# Mutating a helical minibinder against a DUF192 protein

The target is a DUF192 domain-containing protein from Coriobacteriaceae, possibly one domain of a longer chain.

Target sequence: MSFKYDIPCVATTRSGAEVPLSLRAAKTFRDKAIGYMGARSIAKFCGTVYSRGRSFHTLFMRIPVDVCWIGRFDPSNQSWPVVSLDASVAPWRILFAPRGAVGGIEVAPGTFTESDRPLLIRRLD

Its site combines a helical patch (F29, R30, K32, A33), strands carrying S55, H57, I94 and F96, and loops that supply both basic residues (R52, R54, R72) and hydrophobic ones (M37, L59, F60, W92).

Starting binder sequence: DHLSKEEVREEIGYLAILIEMVRGHRRRRREAGEPASAILERHEDSALRLLRKARREFEELERAQ

Computed backbone of the complex, before any changes:
């Protein structure tokens, strides 16, 4: 089984680096609850956007995950502001949204670093 | 930023599932004779607080209809 990552994006980091991403959208709270449970890997530069959510979990995960906390999608510039990064979150954790975050983007571990965290993620489609 | 009534209802569903997963794992550990996990206990407590908050938020949004 494979996920369809059909939302091309680019993240711009604190240093100005641009990181290409391929995302899928989670549609239901059950999609959010399942997440990447049981996955042995997440393809490099791939991940899932949860446009709304005040918490995420890594229960039953086999691998860590990078979590980008995002604000509201801005349709005028086709982007999510990134509020903060939790890099390489270990399995068996529950994360809570920081102030200003309304959702999150989970991506493959090691996609970002906290020292050069993403500031903005823009959809290219 | 505010969630709509529908978005809060979805958050309640998510939190209910999360709490049941944590409770189930804590139960499995007890049945296997494993020591209690302070981390899992804190996670359950935090999720319960968020669920109570989300339920209050839902009731407020229903009254505003």
């Amino acid at each position: 089984m494979s996920f369809k990552y059909d939302i091309p994006c680019v993240a711009t980091t604190r240093s100005g680096a641009e990181v290409p991403l391929s995302l899928r959208a989670a549609k239901t709270f059950r999609d959010k609850a399942i997440g990447y449970m049981g996955a042995r890997s997440i393809a490099k530069f791939c991940g899932t956007v949860y446009s709304r959510g005040r918490s995420f979990h890594t229960l039953f995960m086999r691998i860590p995950v990078d979590v980008c906390w995002i604000g509201r999608f801005d349709p005028s510039n086709q982007s999510w502001p990134v509020v903060s990064l939790d890099a390489s979150v270990a399995p068996w954790r529950i994360l809570f949204a920081p102030r200003g975050a309304v959702g999150g983007i989970e991506v493959a571990p090691g996609t970002f670093t906290e020292s050069d965290r993403p500031l903005l993620i823009r959809r290219l489609d | 930023d505010h969630l709509s009534k529908e978005e809060v209802r979805e958050e309640i569903g998510y939190l209910a599932i999360l709490i049941e997963m944590v409770r189930g794992h804590r139960r499995r550990r007890r049945e296997a004779g494993e020591p209690a996990s302070a981390i899992l206990e804190r996670h359950e407590d935090s999720a319960l607080r968020l669920l109570r908050k989300a339920r209050r938020e839902f009731e407020e949004l229903e009254r505003a209809q």

The 65-residue binder laid its first helix across the target's F29, K32, H57 and L59, and its second along I94 and F96. All structures and effects on binding described here were computed, not measured in a laboratory. Each trial was compared with the baseline, the best design up to that point.

## Trial 1: H25Y, H43A and E57L

Together, H25Y, H43A and E57L left predicted binding about the same. Y25 touched the target's F60 as well as W92. The small A43 kept contact with I94 but lost R93 and the hydrogen bond to the I94 backbone. L57 gave up the salt bridge to the target's R54, while the binder's E7 gained one to R72. Gains and losses may have cancelled, and the starting design remained the baseline.

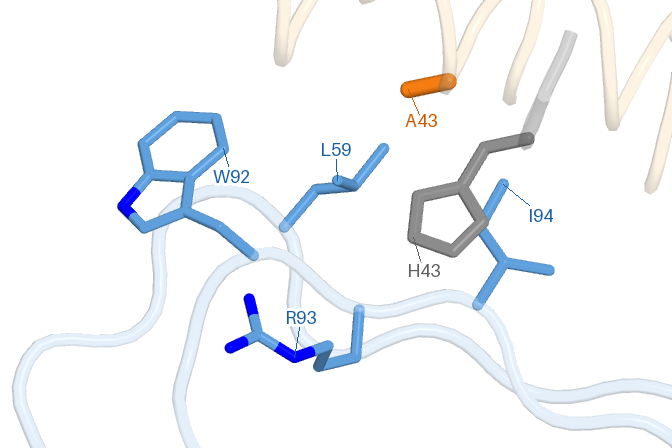
H43A beside the target's L59, W92, R93 and I94, with the old side chain gray, the new one orange and target residues blue. Here and below, any dashes link polar atoms that lie close in one sampled model; only those that persist from model to model count as bonds in the text.

## Trial 2: I17M

I17M came out level in the prediction and was not kept. The original isoleucine, in the first helix, rested against the target's F29 and A33. Methionine is similarly hydrophobic but more flexible; its contacts were unknown because the variant could not be placed reliably.

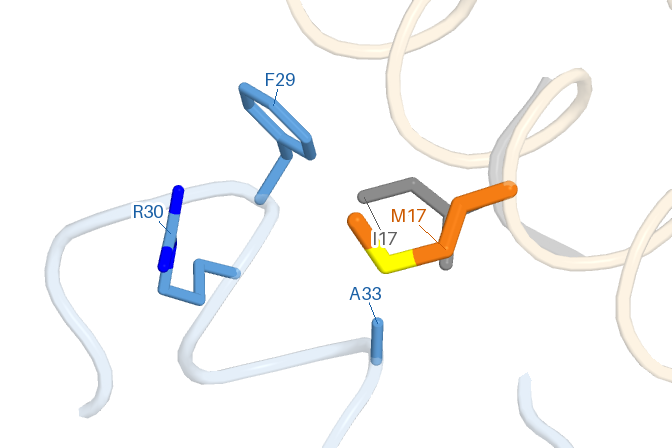
I17M with the target's F29, R30 and A33.

## Trial 3: L3E, Y14N and H25F

The combination of L3E, Y14N and H25F was predicted to diminish binding and was dropped. L3 had lain against the target's R54, H25 against W92, and Y14 across K32, A33, S55 and H57. Asparagine cannot cover as much surface as a tyrosine ring, which makes Y14N a plausible cause, but the variant's position was uncertain and no mutation was isolated.

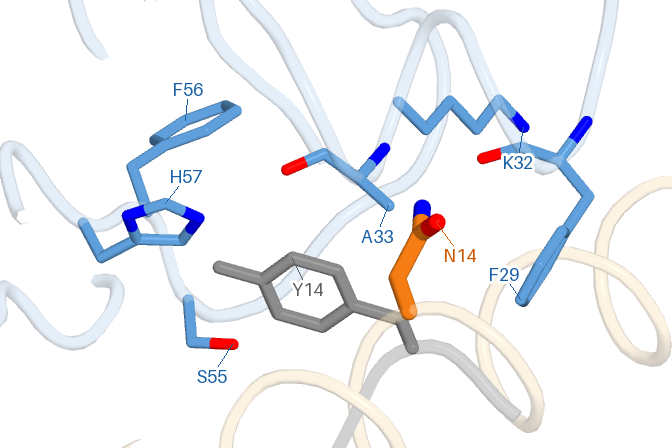
Y14N with the target's F29, K32, A33, S55, F56 and H57.

## Trial 4: D1H, E11D and L18F

With D1H, E11D and L18F, the design came out behind in the prediction, and the baseline stood. D1 had formed a salt bridge with the target's R72, and E11 with K32, while L18 nestled against H57, L59 and I94. Removing one charge, shortening another's reach or adding bulk at 18 could each have hurt. No dependable arrangement emerged to tell these apart.

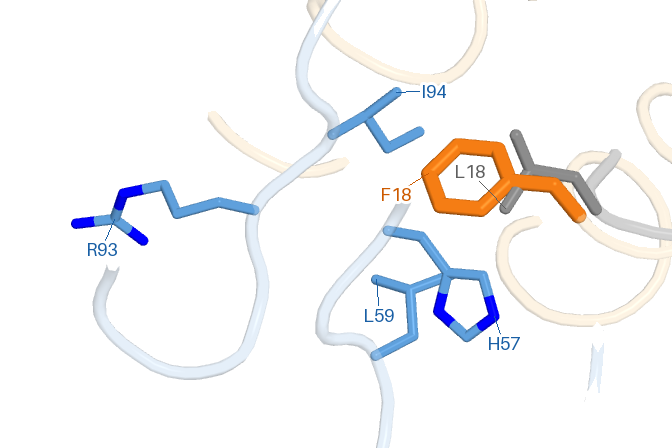
L18F laid onto the earlier design's pose, with the target's H57, L59, R93 and I94.

## Trial 5: G13F

G13F made no appreciable difference to predicted binding and was set aside. Glycine in the first helix only grazed the target's F29. A phenyl ring could in principle meet that aromatic side chain, but the modelled complex was too uncertain to show it.

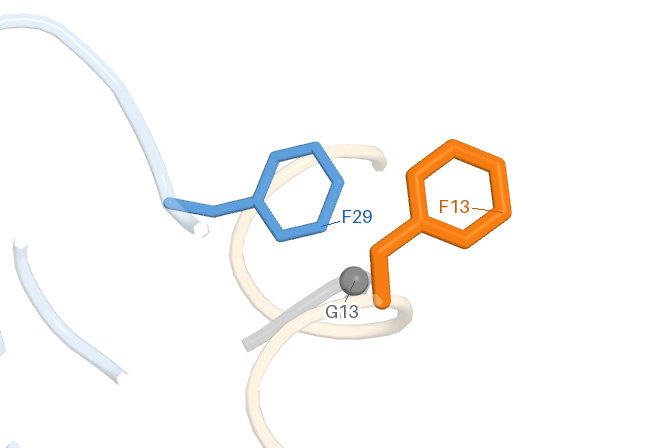
G13F next to the target's F29.

## Trial 6: G13Q, L18I and H25Q

G13Q, L18I and H25Q together finished about even with the baseline in the prediction and were not adopted. Q13 reached the target's F29 as the binder's E10 lost touch with it. I18 retained H57 but no longer met L59 or I94, and Q25 touched F60 along with W92. The wider reach of L18 was apparently dispensable in this combination.

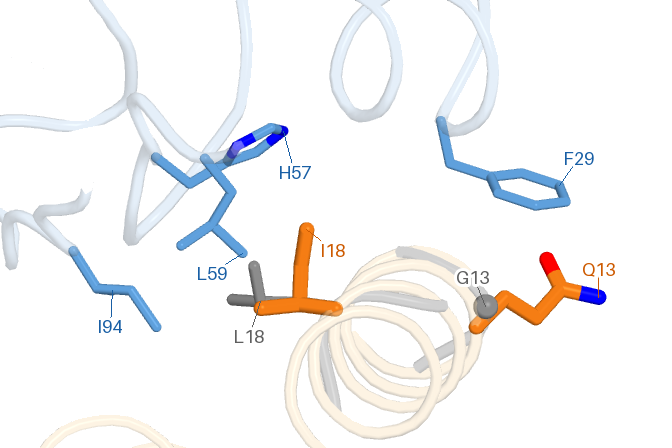
L18I and G13Q with the target's F29, H57, L59 and I94.

## Trial 7: E11T, H43W and E57D

Predicted binding diminished with E11T, H43W and E57D, so none was retained. Threonine cannot reproduce E11's salt bridge to the target's K32, and aspartate has less reach than E57 had toward R54. Tryptophan might have crowded the spot where H43 met R93 and I94. Without a trustworthy structure, these remained conjectures.

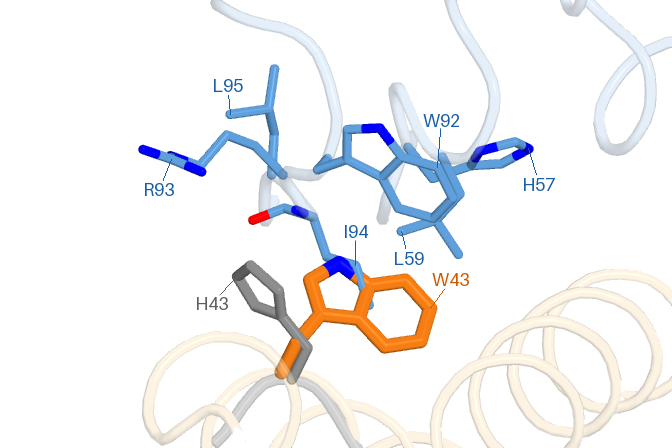
H43W laid onto the earlier design's pose, with the target's H57, L59, W92, R93, I94 and L95.

## Trial 8: H25V

H25V left the predicted binding essentially unchanged, and histidine stayed. Valine touched the target's F60 in addition to W92, while the binder's L18 slipped away from L59. Contact with these aromatic loop residues evidently did not require a ring at position 25.

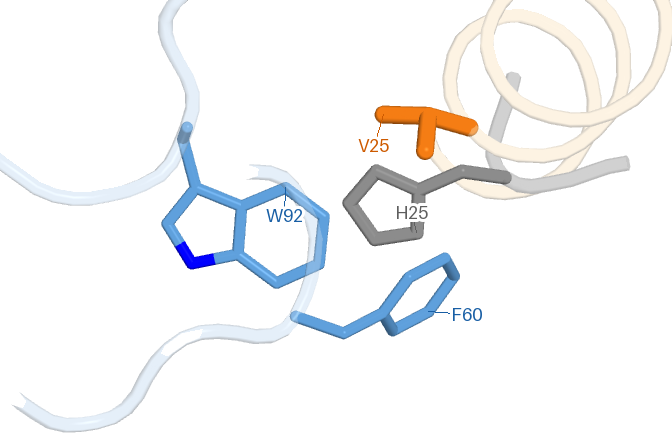
H25V with the target's F60 and W92.

## Trial 9: A16D

The prediction was indifferent to A16D, which was not carried forward. Neither alanine nor aspartate at this first-helix position made steady contact with the target, which probably explains why the charge was tolerated. The binder's L18 again lost the target's L59.

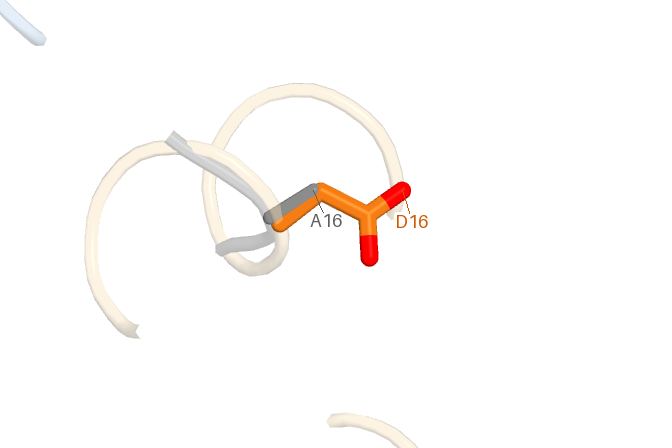
A16D, with no target residue close enough to be drawn.

## Trial 10: L15F

L15F neither boosted nor diminished predicted binding, and the baseline held. L15 only brushed the target's S55, so it may have had little to lose. Where the larger ring would sit could not be established.

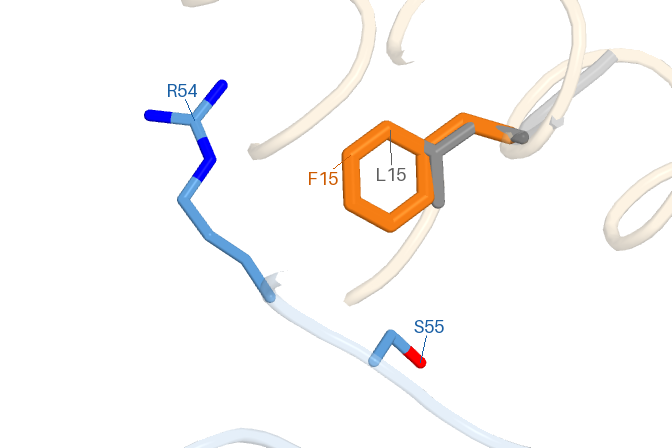
L15F near the target's R54 and S55.

## Trial 11: H43L

H43L was predicted to boost binding and became the new baseline. In the second helix, histidine had touched the target's R93 and I94 and hydrogen-bonded to the I94 backbone. Leucine gave up that bond but kept both neighbors and added L59 and W92, suggesting that a well-fitted nonpolar side chain suited this largely hydrophobic patch better.

Elsewhere, the binder's L3 gained contact with the target's V102, E7 a salt bridge to R72, and E11 a hydrogen bond to S55, while M21 lost F60. The benefit may therefore have extended beyond the mutated site.

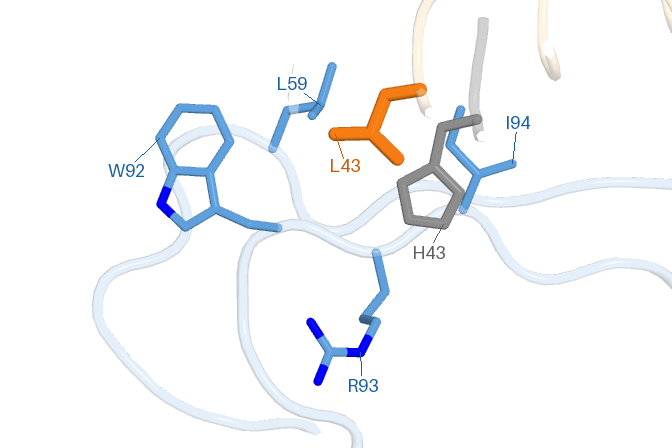
H43L with the target's L59, W92, R93 and I94.

## Trial 12: E11K

E11K came out far behind in the prediction and was discarded. The glutamate had formed a salt bridge with the target's K32, touched G53, and hydrogen-bonded to S55 and to the backbone of R54 and S55. Lysine cannot accept hydrogen bonds through its charged tip and would bring a positive charge toward K32. The variant had no reliable placement, but disruption of this network is the likely explanation.

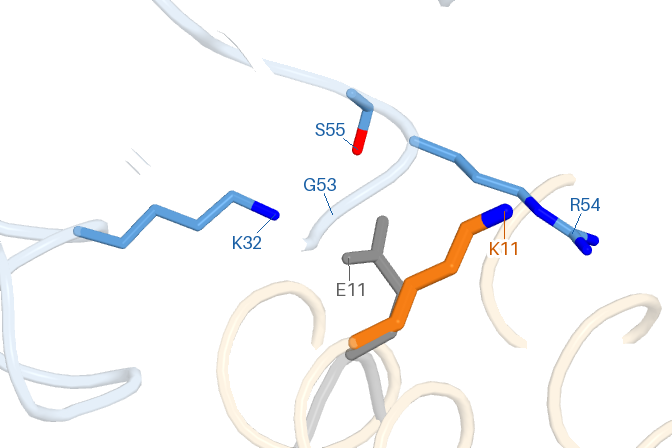
E11K laid onto the earlier design's pose, with the target's K32, G53, R54 and S55.

## Trial 13: G13F

G13F, now added to the L43 baseline, again left predicted binding about the same and was not kept. This time the ring was seen against the target's F29, which glycine had hardly reached, while the binder's I17 lost contact with R30. The new aromatic contact brought no clear gain by itself.

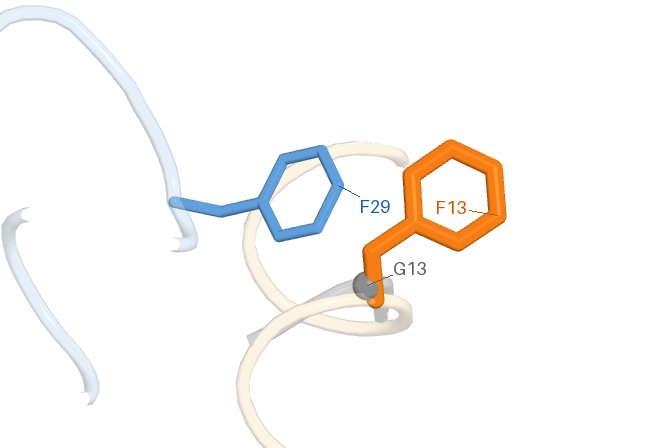
G13F against the target's F29.

## Trial 14: E11D, Y14K and L43I

E11D, Y14K and L43I were together predicted to diminish binding sharply, leaving the baseline in place. Aspartate shortened the side chain that linked to the target's K32, R54 and S55. Lysine put a positive charge near K32 in place of Y14, which had also hydrogen-bonded to the H57 backbone. Isoleucine altered the shape facing L59, W92, R93 and I94. The complex could not be modelled with confidence, and the loss could not be assigned to any one mutation.

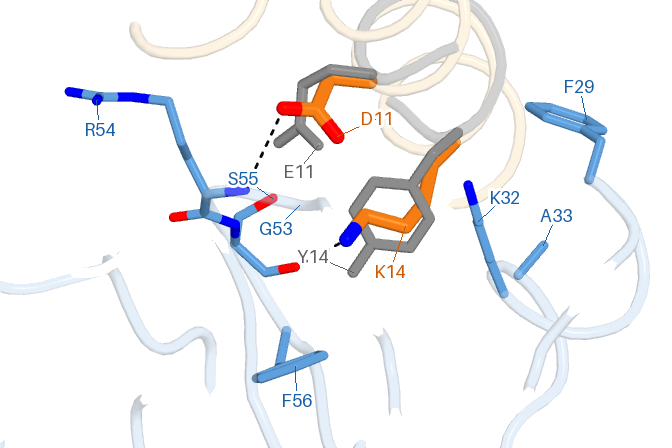
Y14K and E11D with the target's F29, K32, A33, G53, R54, S55 and F56.

## Trial 15: G13F, I17M and L18V

G13F, I17M and L18V came out far ahead in the prediction, and all three entered the baseline. F13 lay against the target's F29, and M17 kept isoleucine's contacts with F29 and A33 but not R30. V18 retained only H57, withdrawing from L59 and I94, while the binder's M21 picked up L59.

G13F alone had been neutral on this baseline, as had I17M on the starting design, and L18V was never tried alone. Perhaps a smaller residue at 18 let the helix settle with its new hydrophobic groups around F29, but the contacts did not explain the size of the gain.

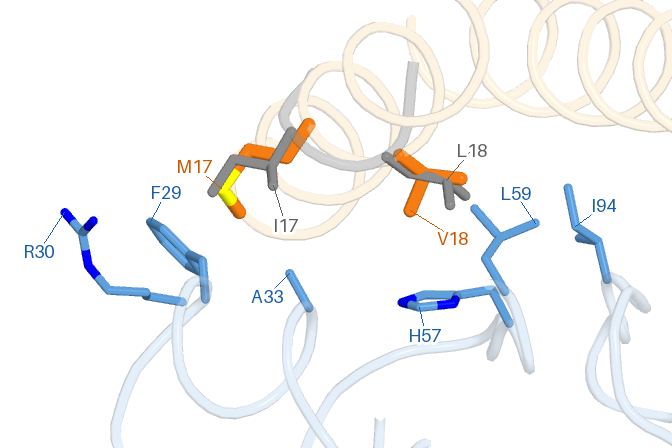
I17M and L18V with the target's F29, R30, A33, H57, L59 and I94.

## Trial 16: S46Q

S46Q was predicted to boost binding greatly and was carried forward. By this stage, the serine in the second helix had no steady partner on the target. The longer glutamine lay against I94 and hydrogen-bonded to its backbone. An amide suits an exposed strand backbone, and it probably restored the kind of bond H43 had once made, with L43 still in place.

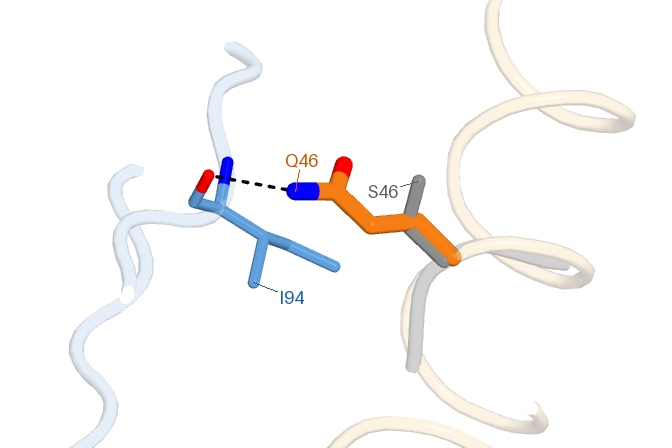
S46Q with the target's I94.

## Trial 17: H2L, H25E and K53R

Adding H2L, H25E and K53R produced a tie in the prediction, so the baseline was unchanged. Residue 2 still hydrogen-bonded to the target's R72 through its own backbone, which a side-chain swap can preserve. E25 kept F60 but lost W92, while R53 settled against F96, which lysine had only skimmed.

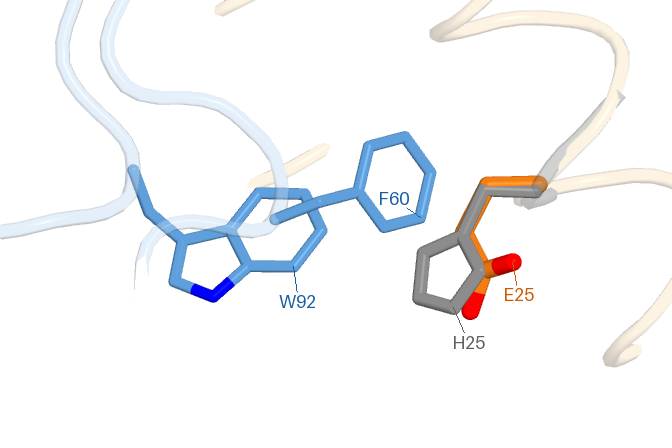
H25E with the target's F60 and W92.

## Trial 18: L50V

L50V came out behind in the prediction and was not retained. Valine still touched the target's F96, but the binder's Q46 lost both its contact and its backbone hydrogen bond with I94, turning to F96 instead. L43 also lost W92, although V18 gained I94. The shorter side chain may have let the second helix shift away from its better contacts.

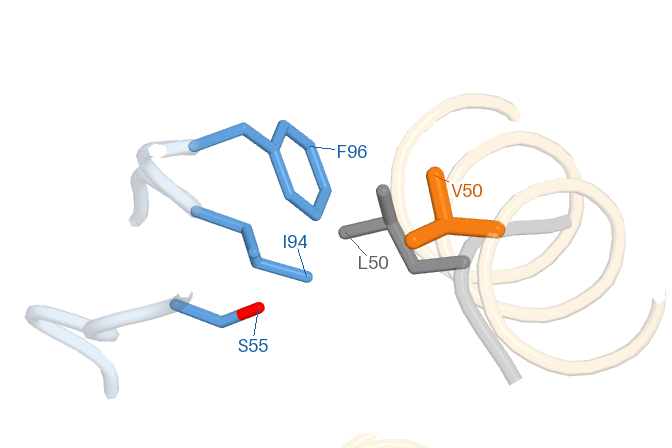
L50V with the target's S55, I94 and F96.

## The best design and what the target wants

The best design carried G13F, I17M, L18V, H43L and S46Q. It came out far ahead of the start in the prediction, with a confidently modelled interface.

Final binder sequence: DHLSKEEVREEIFYLAMVIEMVRGHRRRRREAGEPASAILERLEDQALRLLRKARREFEELERAQ

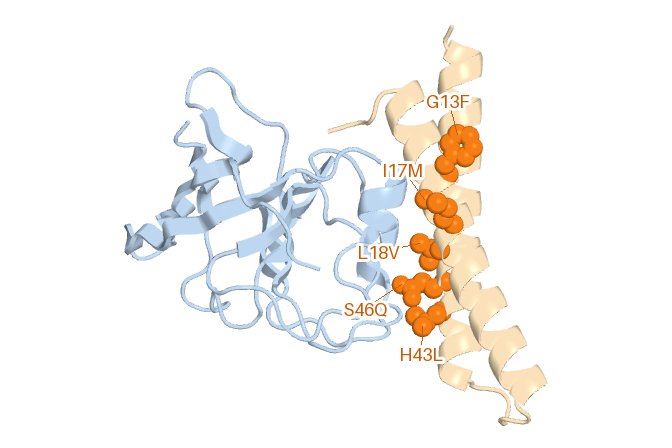
The final complex, with the target pale blue, the binder pale orange and side chains that differ from the start as orange spheres.

On the first helix, the predictions favored glutamate at 11, linking the target's K32, R54 and S55, and tyrosine at 14, spanning K32 to H57. Every variant that changed either fell behind, though only E11K was isolated. They also favored F13, M17 and V18 as a set, giving hydrophobic cover to the target's F29, A33 and H57, with the binder's M21 and V22 against L59.

On the second helix, the predictions favored leucine at 43 against the target's W92, R93 and I94, glutamine at 46 to reach the I94 backbone, and leucine at 50 against F96. The binder's acidic E6, E7, E10 and E57 complemented the target's R52, R72 and R54, although their individual worth was not established. Position 25 tolerated varied side chains, and position 16 accepted a negative charge.

The clearest things to avoid, by these predictions, were a positive charge at 11 and shortening L50 to valine. Large aromatics at 18 or 43 were also suspect, but were seen only alongside other mutations.